Substitutions in a minibinder against Pelovirga terrestris superoxide dismutase

A lone tyrosine, offering both a ring to pack against and a hydroxyl for hydrogen bonds, stood out in the mostly helical binding site on superoxide dismutase from Pelovirga terrestris. An 81-residue minibinder against this site was altered one substitution at a time, and each variant was compared with the incumbent, the best design up to that point. All structures and binding effects here were predicted by a model, and experiments might show otherwise.

Target sequence: METAKMYQLPKLKYDYDAPAPVISEDLLRLHHDKRHAAYVNGANTILQMMNKSREDQADVDTRATFQELSFHIGGHLLHSLLWEHQQTA

Starting binder sequence: SFKESTLDQAKSDFDLVESFLKTQNPSPKSKEYFEKARSNVDRLVEVAESEDESDEASDEALDLYLEIVLNLVLAIKLVNA

Co-folded model of the target and the binder:
């Protein structure tokens, strides 16, 4: 619990329709609320599993775990940077 | 599979950035990085469609995804360069 969250879904600094027509409101909702949220949740789920494995002194498939973690972190990074670039509508 | 999931997310991310760029007059450098990302997506399609399910194929899929991310970020950052 105390180590459960490592990444956060950043709150948008603008309304969902503010970047339109550059990015439609529907597309922004999909990518923020669904896609980006899934990257964040996936990364945190893996981090929690890694913490549990260390506490239990359990073996983990390190390669597969790192691969999945890197995937989710990559998606989280791209979306985080995109929102920062889009905030000037 | 990991490589198939990676392709699905890469295409979704690529399409998002493409939608952004279509409403812009992107600089030549921005277009260059966007086309590099497209080439990475094309290669990732080949990797995802292959029957090779080895760790090496999964590593290549991850490497391609991270390259796509980098090139898409640069395309966005350089849009007005």

The starting binder met the target with its first and third helices. On helix 1, Gln9 and Asp13 hydrogen-bonded to that tyrosine, target Tyr39, while Leu16 lay against target His31 and Leu82, and Phe20 against target His85 and Gln86. Helix 3 began with salt bridges from Asp55 and Asp59 to target Arg63, and continued with nonpolar side chains over target Gly74, Leu78, Leu81 and Leu82.

T6S, early in helix 1, left predicted binding about the same, and the starting design remained the incumbent. Serine touched target Phe71 as threonine had, so the extra methyl group appeared to add little.

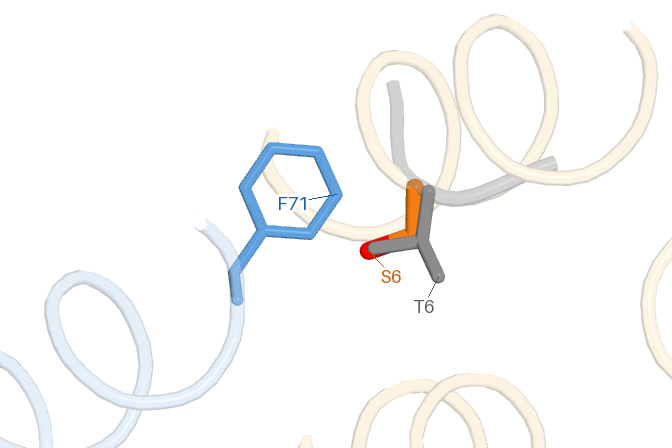
The T6S substitution beside target Phe71, with the old side chain in gray, the new one in orange and the target in blue. Throughout, dashed lines are the polar contacts of just the one model drawn; the description keeps to bonds found in a majority of the models.

Q9E, a turn further along, gave a comparable predicted binder and was not kept. Glutamate preserved the hydrogen bond to target Tyr39 and the contact with Phe71. It added a salt bridge to target Arg35 but no longer packed against Tyr39. The gain and loss may have cancelled, or the charge pair may have been worth little in competition with water.

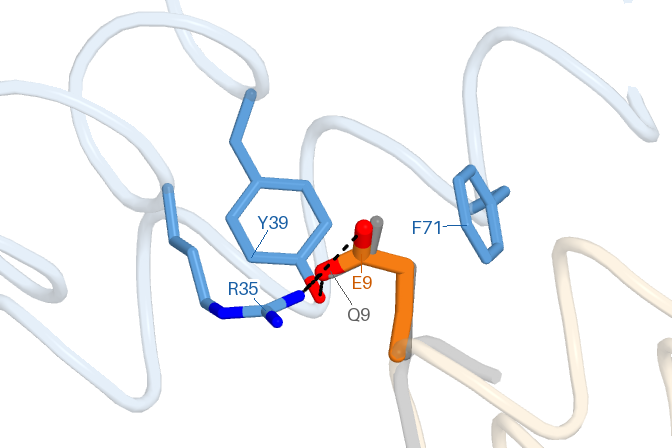
Q9E with target Arg35, Tyr39 and Phe71.

With Q9R, the design was again neither a better nor a poorer predicted binder, so glutamine stayed. Arginine touched only target Phe71, giving up both the hydrogen bond and the packing with Tyr39. Since either charge was tolerated, neither charge nor that hydrogen bond seemed decisive at binder position 9.

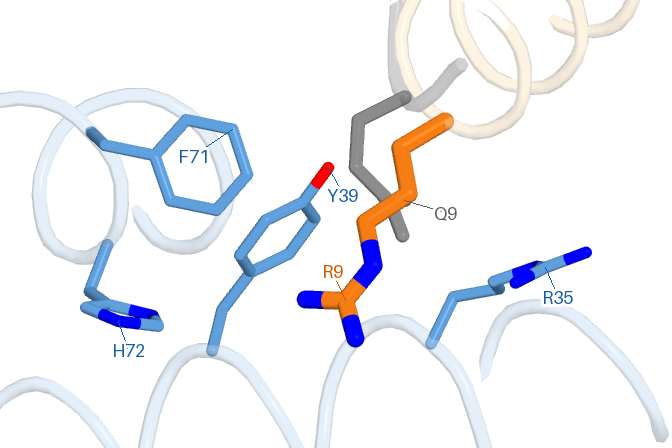
Q9R among target Arg35, Tyr39, Phe71 and His72.

L16S, in the middle of helix 1, made a poorer predicted binder and was discarded. Leucine had rested against target His31 and Leu82, whereas the serine variant could not be placed reliably on the target. Its contacts were therefore unknown, but a small polar side chain would plausibly leave this largely nonpolar patch uncovered.

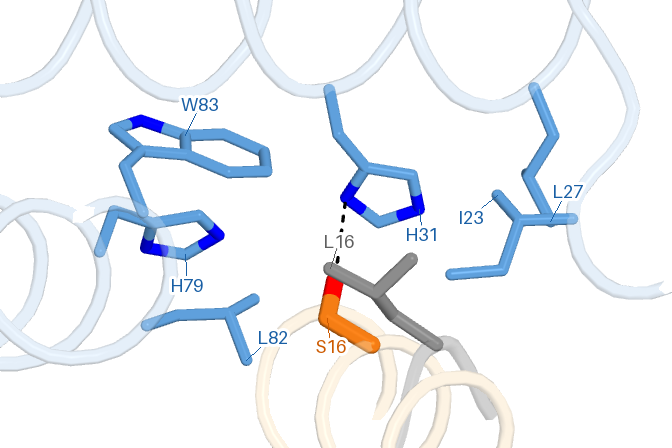
L16S and the nearby target residues Ile23, Leu27, His31, His79, Leu82 and Trp83.

Q9H produced a better predicted binder and became the incumbent. Histidine packed against target Tyr39 and Phe71, as glutamine had, but made no hydrogen bond to the tyrosine. A flat ring may suit these aromatic neighbours better than the flexible chains of glutamine, glutamate or arginine.

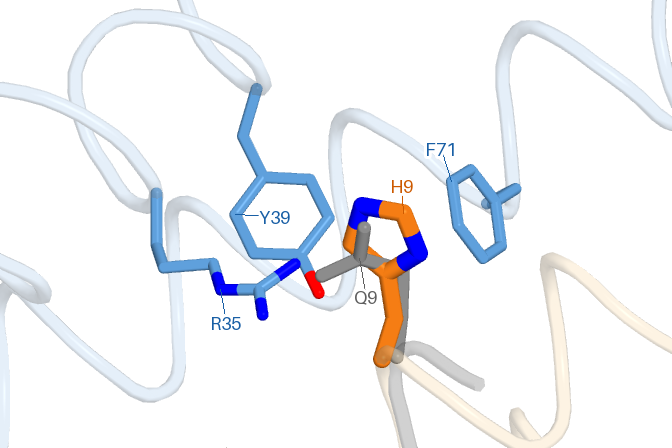
Q9H next to target Arg35, Tyr39 and Phe71.

Adding L16F gave a better predicted binder, and it was carried forward with His9. Leucine in the incumbent touched target Leu27, His31 and Leu82. Phenylalanine kept those partners and also reached His79 and Trp83, suggesting that it filled a pocket leucine had only partly occupied. Elsewhere, binder Thr23, Leu62 and Tyr65 gained contact with target Ile23, Ser70 and Gly74, respectively.

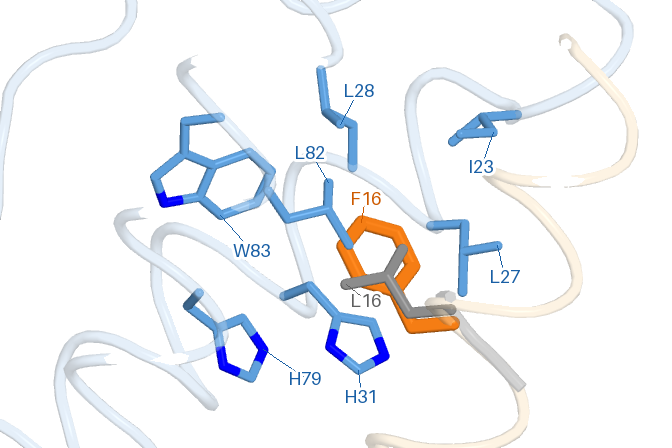
L16F surrounded by target residues including Leu27, His31, His79, Leu82 and Trp83.

The helix 1 variant D13H was a poorer predicted binder, and Asp13 stayed. Histidine lay against target Tyr39 and Leu78 just as aspartate had, but it lost the hydrogen bond to Tyr39, which binder His9 took up instead. Binder Phe2, Leu62 and Tyr65 also lost their respective contacts with target Glu68, Ser70 and Gly74. In this design, the larger side chain may have disturbed how both helices sat.

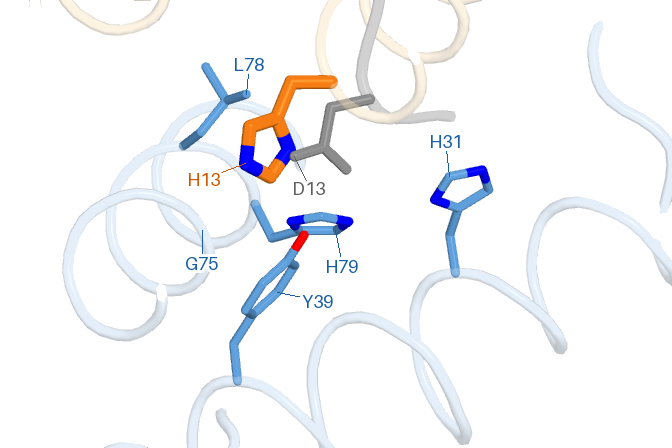
D13H with target His31, Tyr39, Gly75, Leu78 and His79.

On helix 3, D59N made no appreciable difference to predicted binding and was not adopted. The neutral amide kept the hydrogen bond to target Gln67 but gave up the salt bridge with Arg63, which therefore looked dispensable. Binder Phe2 also drew away from target Gln67 and Glu68 at no evident cost.

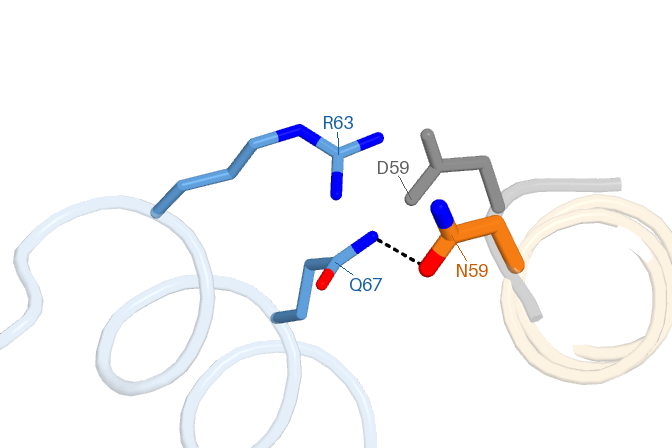
D59N facing target Arg63 and Gln67.

S19F, late in helix 1, yielded a poorer predicted binder and was dropped. Serine had touched target Ile23, and phenylalanine spread across Val22, Ile23 and Leu27, while binder Thr23 lost its own contact with Ile23. The added nonpolar contacts did not explain the decline, though the ring may have crowded the target loop carrying Val22 and Ile23.

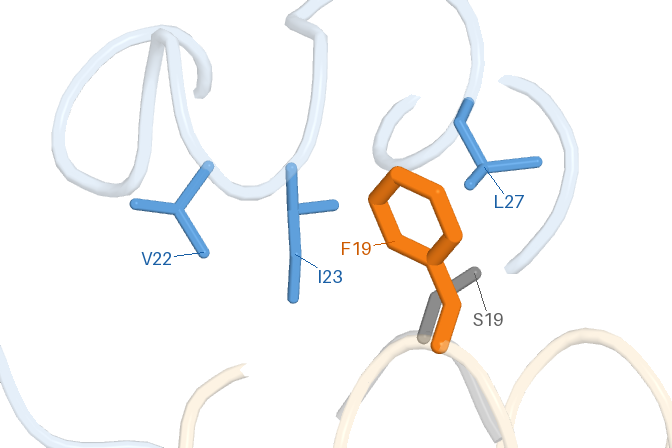
S19F alongside target Val22, Ile23 and Leu27.

A far poorer predicted binder came from F16M, so Phe16 was retained. Methionine still reached target Leu27, His31, Leu82 and Trp83 and added Ile23, but it missed His79. A flexible chain can touch much of a pocket's lining without filling it as a rigid ring does, which may have been the difficulty.

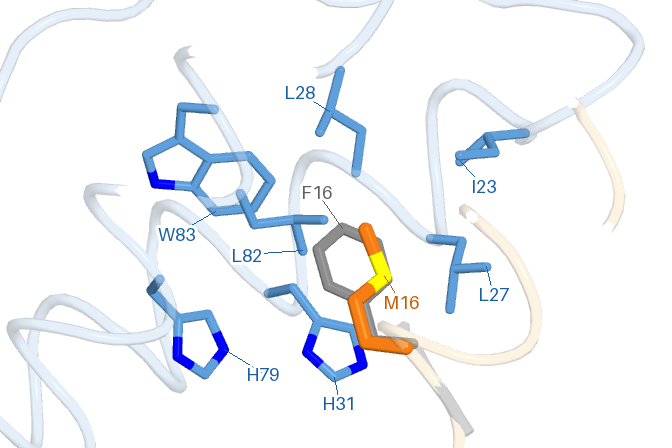
F16M amid target residues including Ile23, Leu27, His31, His79, Leu82 and Trp83.

F16W was also a far poorer predicted binder than the incumbent and was rejected. Tryptophan added target Ile23 and Leu28 to its neighbours but lost His79, and binder Tyr65 came away from target Gly74. Of the side chains modelled in this pocket, only phenylalanine reached His79. The pocket thus seemed to select for shape, with greater size or aromatic character alone being insufficient.

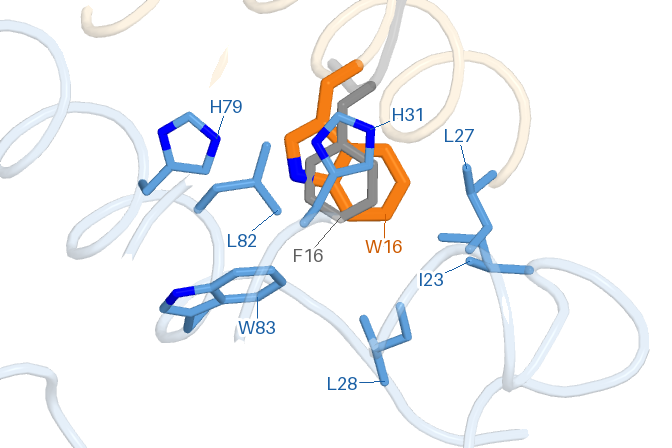
F16W with target Ile23, Leu27, Leu28, His31, His79, Leu82 and Trp83.

Near the end of helix 3, I76L resulted in a poorer predicted binder, and isoleucine stayed. Both isomers lay against target Leu81 and Leu82, but leucine exchanged packing against His85 for a backbone hydrogen bond to it. Isoleucine branches closer to the backbone and may have matched this surface more snugly.

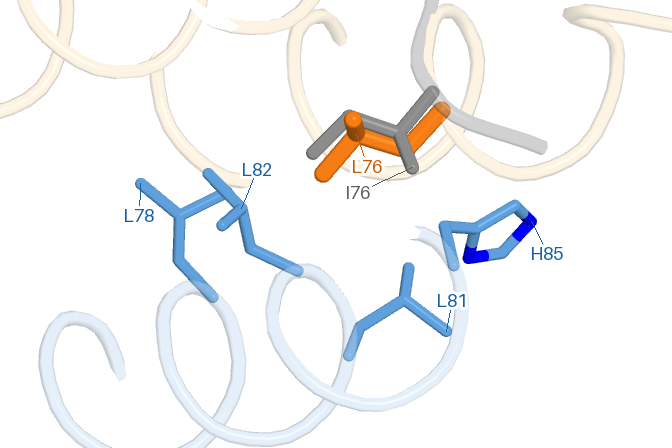
I76L against target Leu78, Leu81, Leu82 and His85.

F2L, at the start of helix 1, gave a better predicted binder and joined His9 and Phe16 in the incumbent. Phenylalanine had touched target Gln67, Glu68 and Phe71, while leucine made no lasting contact with the target. Target Gln67 gained hydrogen bonds with the backbone of binder Asp59 and with binder Asp63. Meanwhile, binder Thr6 left target Phe71, and binder Asp55 lost its salt bridge to target Arg63. Removing the ring may have let helix 3 settle differently around Gln67, making the benefit an indirect one.

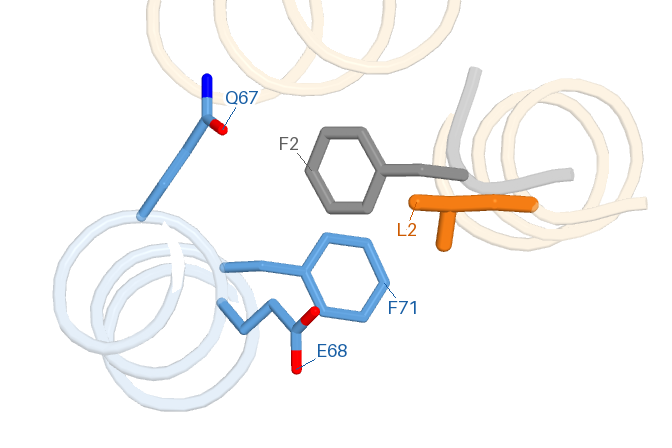
F2L and target Gln67, Glu68 and Phe71.

With Y65L, midway along helix 3, the design became a poorer predicted binder, and the tyrosine was kept. Tyr65 had packed against target Phe71 and hydrogen-bonded to Tyr39 and the backbone of Gly75. Leucine preserved only the packing, and binder His9 shifted from target Tyr39 and Phe71 to Arg35. A long ring tipped with a hydroxyl probably helped organize this region.

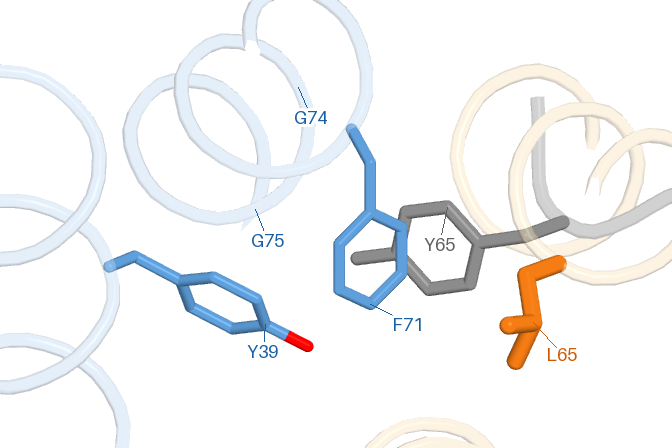
Y65L near target Tyr39, Phe71, Gly74 and Gly75.

D13H, now made in the design carrying Leu2, was a better predicted binder and became the incumbent. This time histidine kept the hydrogen bond to target Tyr39 along with the packing against Tyr39 and Leu78. Binder His9 also bonded to Tyr39, and binder Phe16 and Ser19 gained contact with target Ile23, although hydrogen bonds to target Arg35 and Gln67 were lost. Only F2L distinguished this variant from the earlier D13H variant, so the effect at position 13 depended on a residue about three turns away, perhaps through a small change in how helix 1 sat.

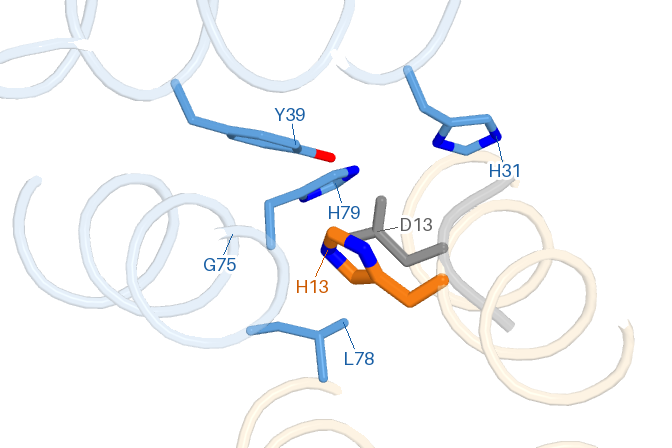
D13H in the Leu2 background, with target His31, Tyr39, Gly75, Leu78 and His79.

F20A, a turn beyond Phe16, made a far poorer predicted binder and was set aside. The ring had covered target Leu82, His85 and Gln86, of which alanine reached only Leu82. Binder Ser19 and Thr23 both lost target Ile23, and Thr23 also lost its hydrogen bond to Gln86. Phe20 appeared to anchor this whole end of helix 1.

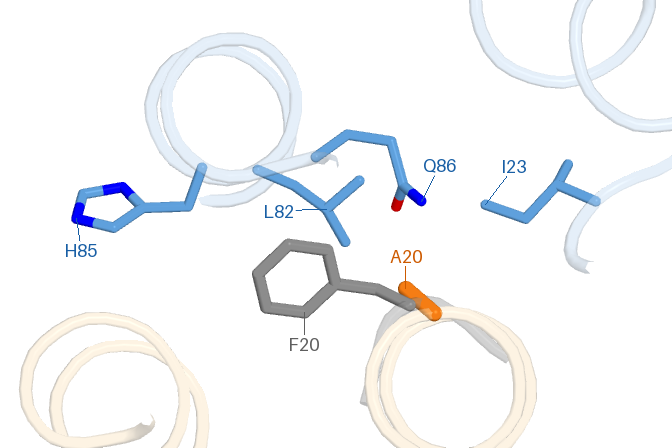
F20A among target Ile23, Leu82, His85 and Gln86.

In the binder's C-terminal loop, N80H led to a far poorer predicted binder, leaving the incumbent in place. Asparagine had no persistent partner on the target, whereas histidine hydrogen-bonded to the backbone of target His85 and touched Gln87. Further away, binder His9 and His13 both lost their hydrogen bonds to target Tyr39, and binder Ser12 gained one. The new contacts at the tail may have drawn the binder out of a more favorable arrangement around the tyrosine.

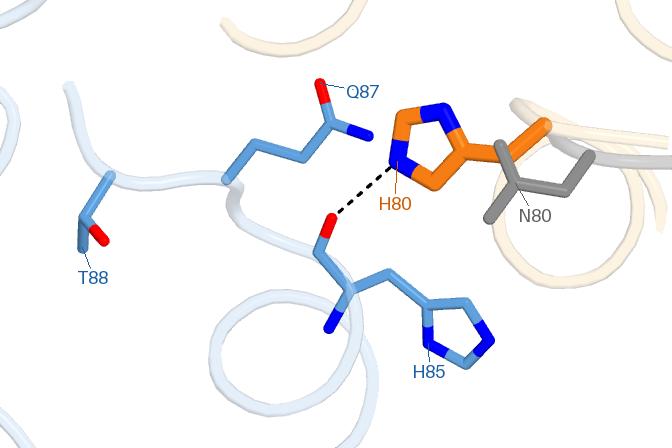
N80H beside target His85, Gln87 and Thr88.

The H13Y variant was a far poorer predicted binder and was not kept. His13 had bonded to target Tyr39 and packed against Tyr39 and Leu78, but with tyrosine no dependable binding arrangement emerged. A space that accepted aspartate or histidine may have been too tight for the longer ring, though there were no contacts to confirm this.

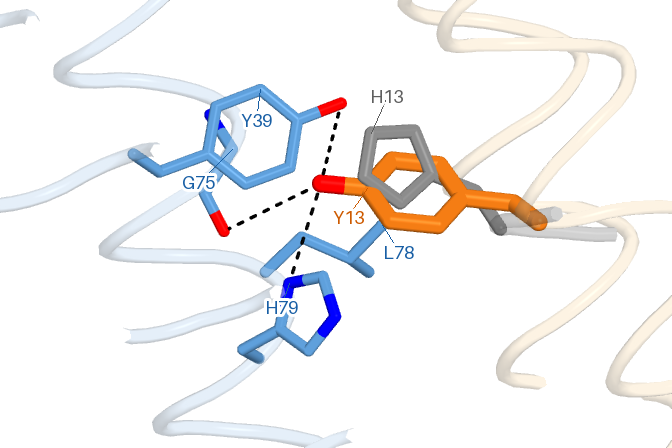
H13Y with target Tyr39, Gly75, Leu78 and His79.

Y65I gave a far poorer predicted binder, and Tyr65 stayed. In the incumbent, this tyrosine rested on target Phe71 and hydrogen-bonded to its backbone. The isoleucine variant's position on the target was too uncertain to interpret. Like leucine, isoleucine lacks both the ring and the hydroxyl, so the two variants did not show which feature mattered more.

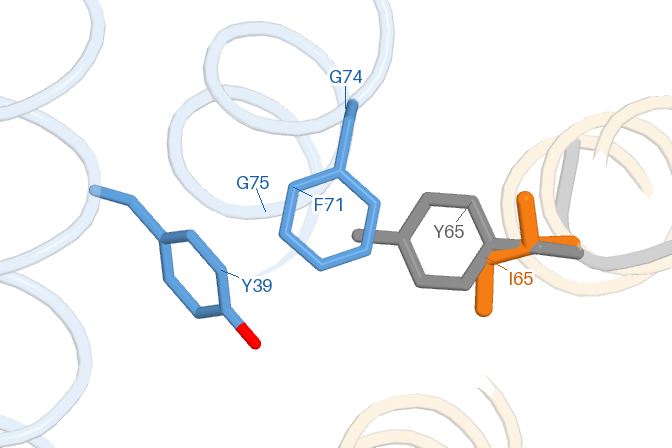
Y65I laid onto the earlier design's pose, with target Tyr39, Phe71, Gly74 and Gly75.

The best design overall carried F2L, Q9H, D13H and L16F. It was a far better predicted binder than the starting design, and its interface was modelled with confidence.

Final binder sequence: SLKESTLDHAKSHFDFVESFLKTQNPSPKSKEYFEKARSNVDRLVEVAESEDESDEASDEALDLYLEIVLNLVLAIKLVNA

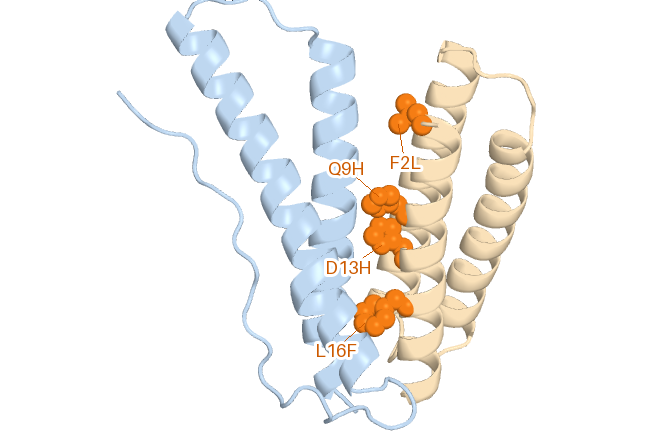
The whole final complex, with the target in pale blue, the binder in pale orange and the side chains that differ from the start as orange spheres.

Against this target, the predictions favored a row of well-fitted rings along binder helix 1. Phenylalanine suited position 16, in the pocket formed by target Ile23, Leu27, His31, His79, Leu82 and Trp83, and position 20, over target Leu82, His85 and Gln86. Histidines at positions 9 and 13 could both pack against and hydrogen-bond to target Tyr39, although His13 was favored only once leucine had replaced Phe2. On helix 3, the predictions preferred tyrosine at 65, against target Phe71, and isoleucine at 76, against target Leu81, Leu82 and His85. Binder Leu62, Leu66, Val69, Leu72 and Val73 completed that nonpolar face but were never varied.

The predictions disfavored smaller, more flexible or larger side chains in place of binder Phe16, alanine at 20, aliphatic residues at 65, and added bulk in the form of Tyr13, Phe19 or His80. Making a salt bridge to target Arg35 or removing one to Arg63 changed little. Extra contacts alone were a poor guide to predicted binding, which seemed to depend more on matching the shape of the His79 pocket and preserving the arrangement around Tyr39.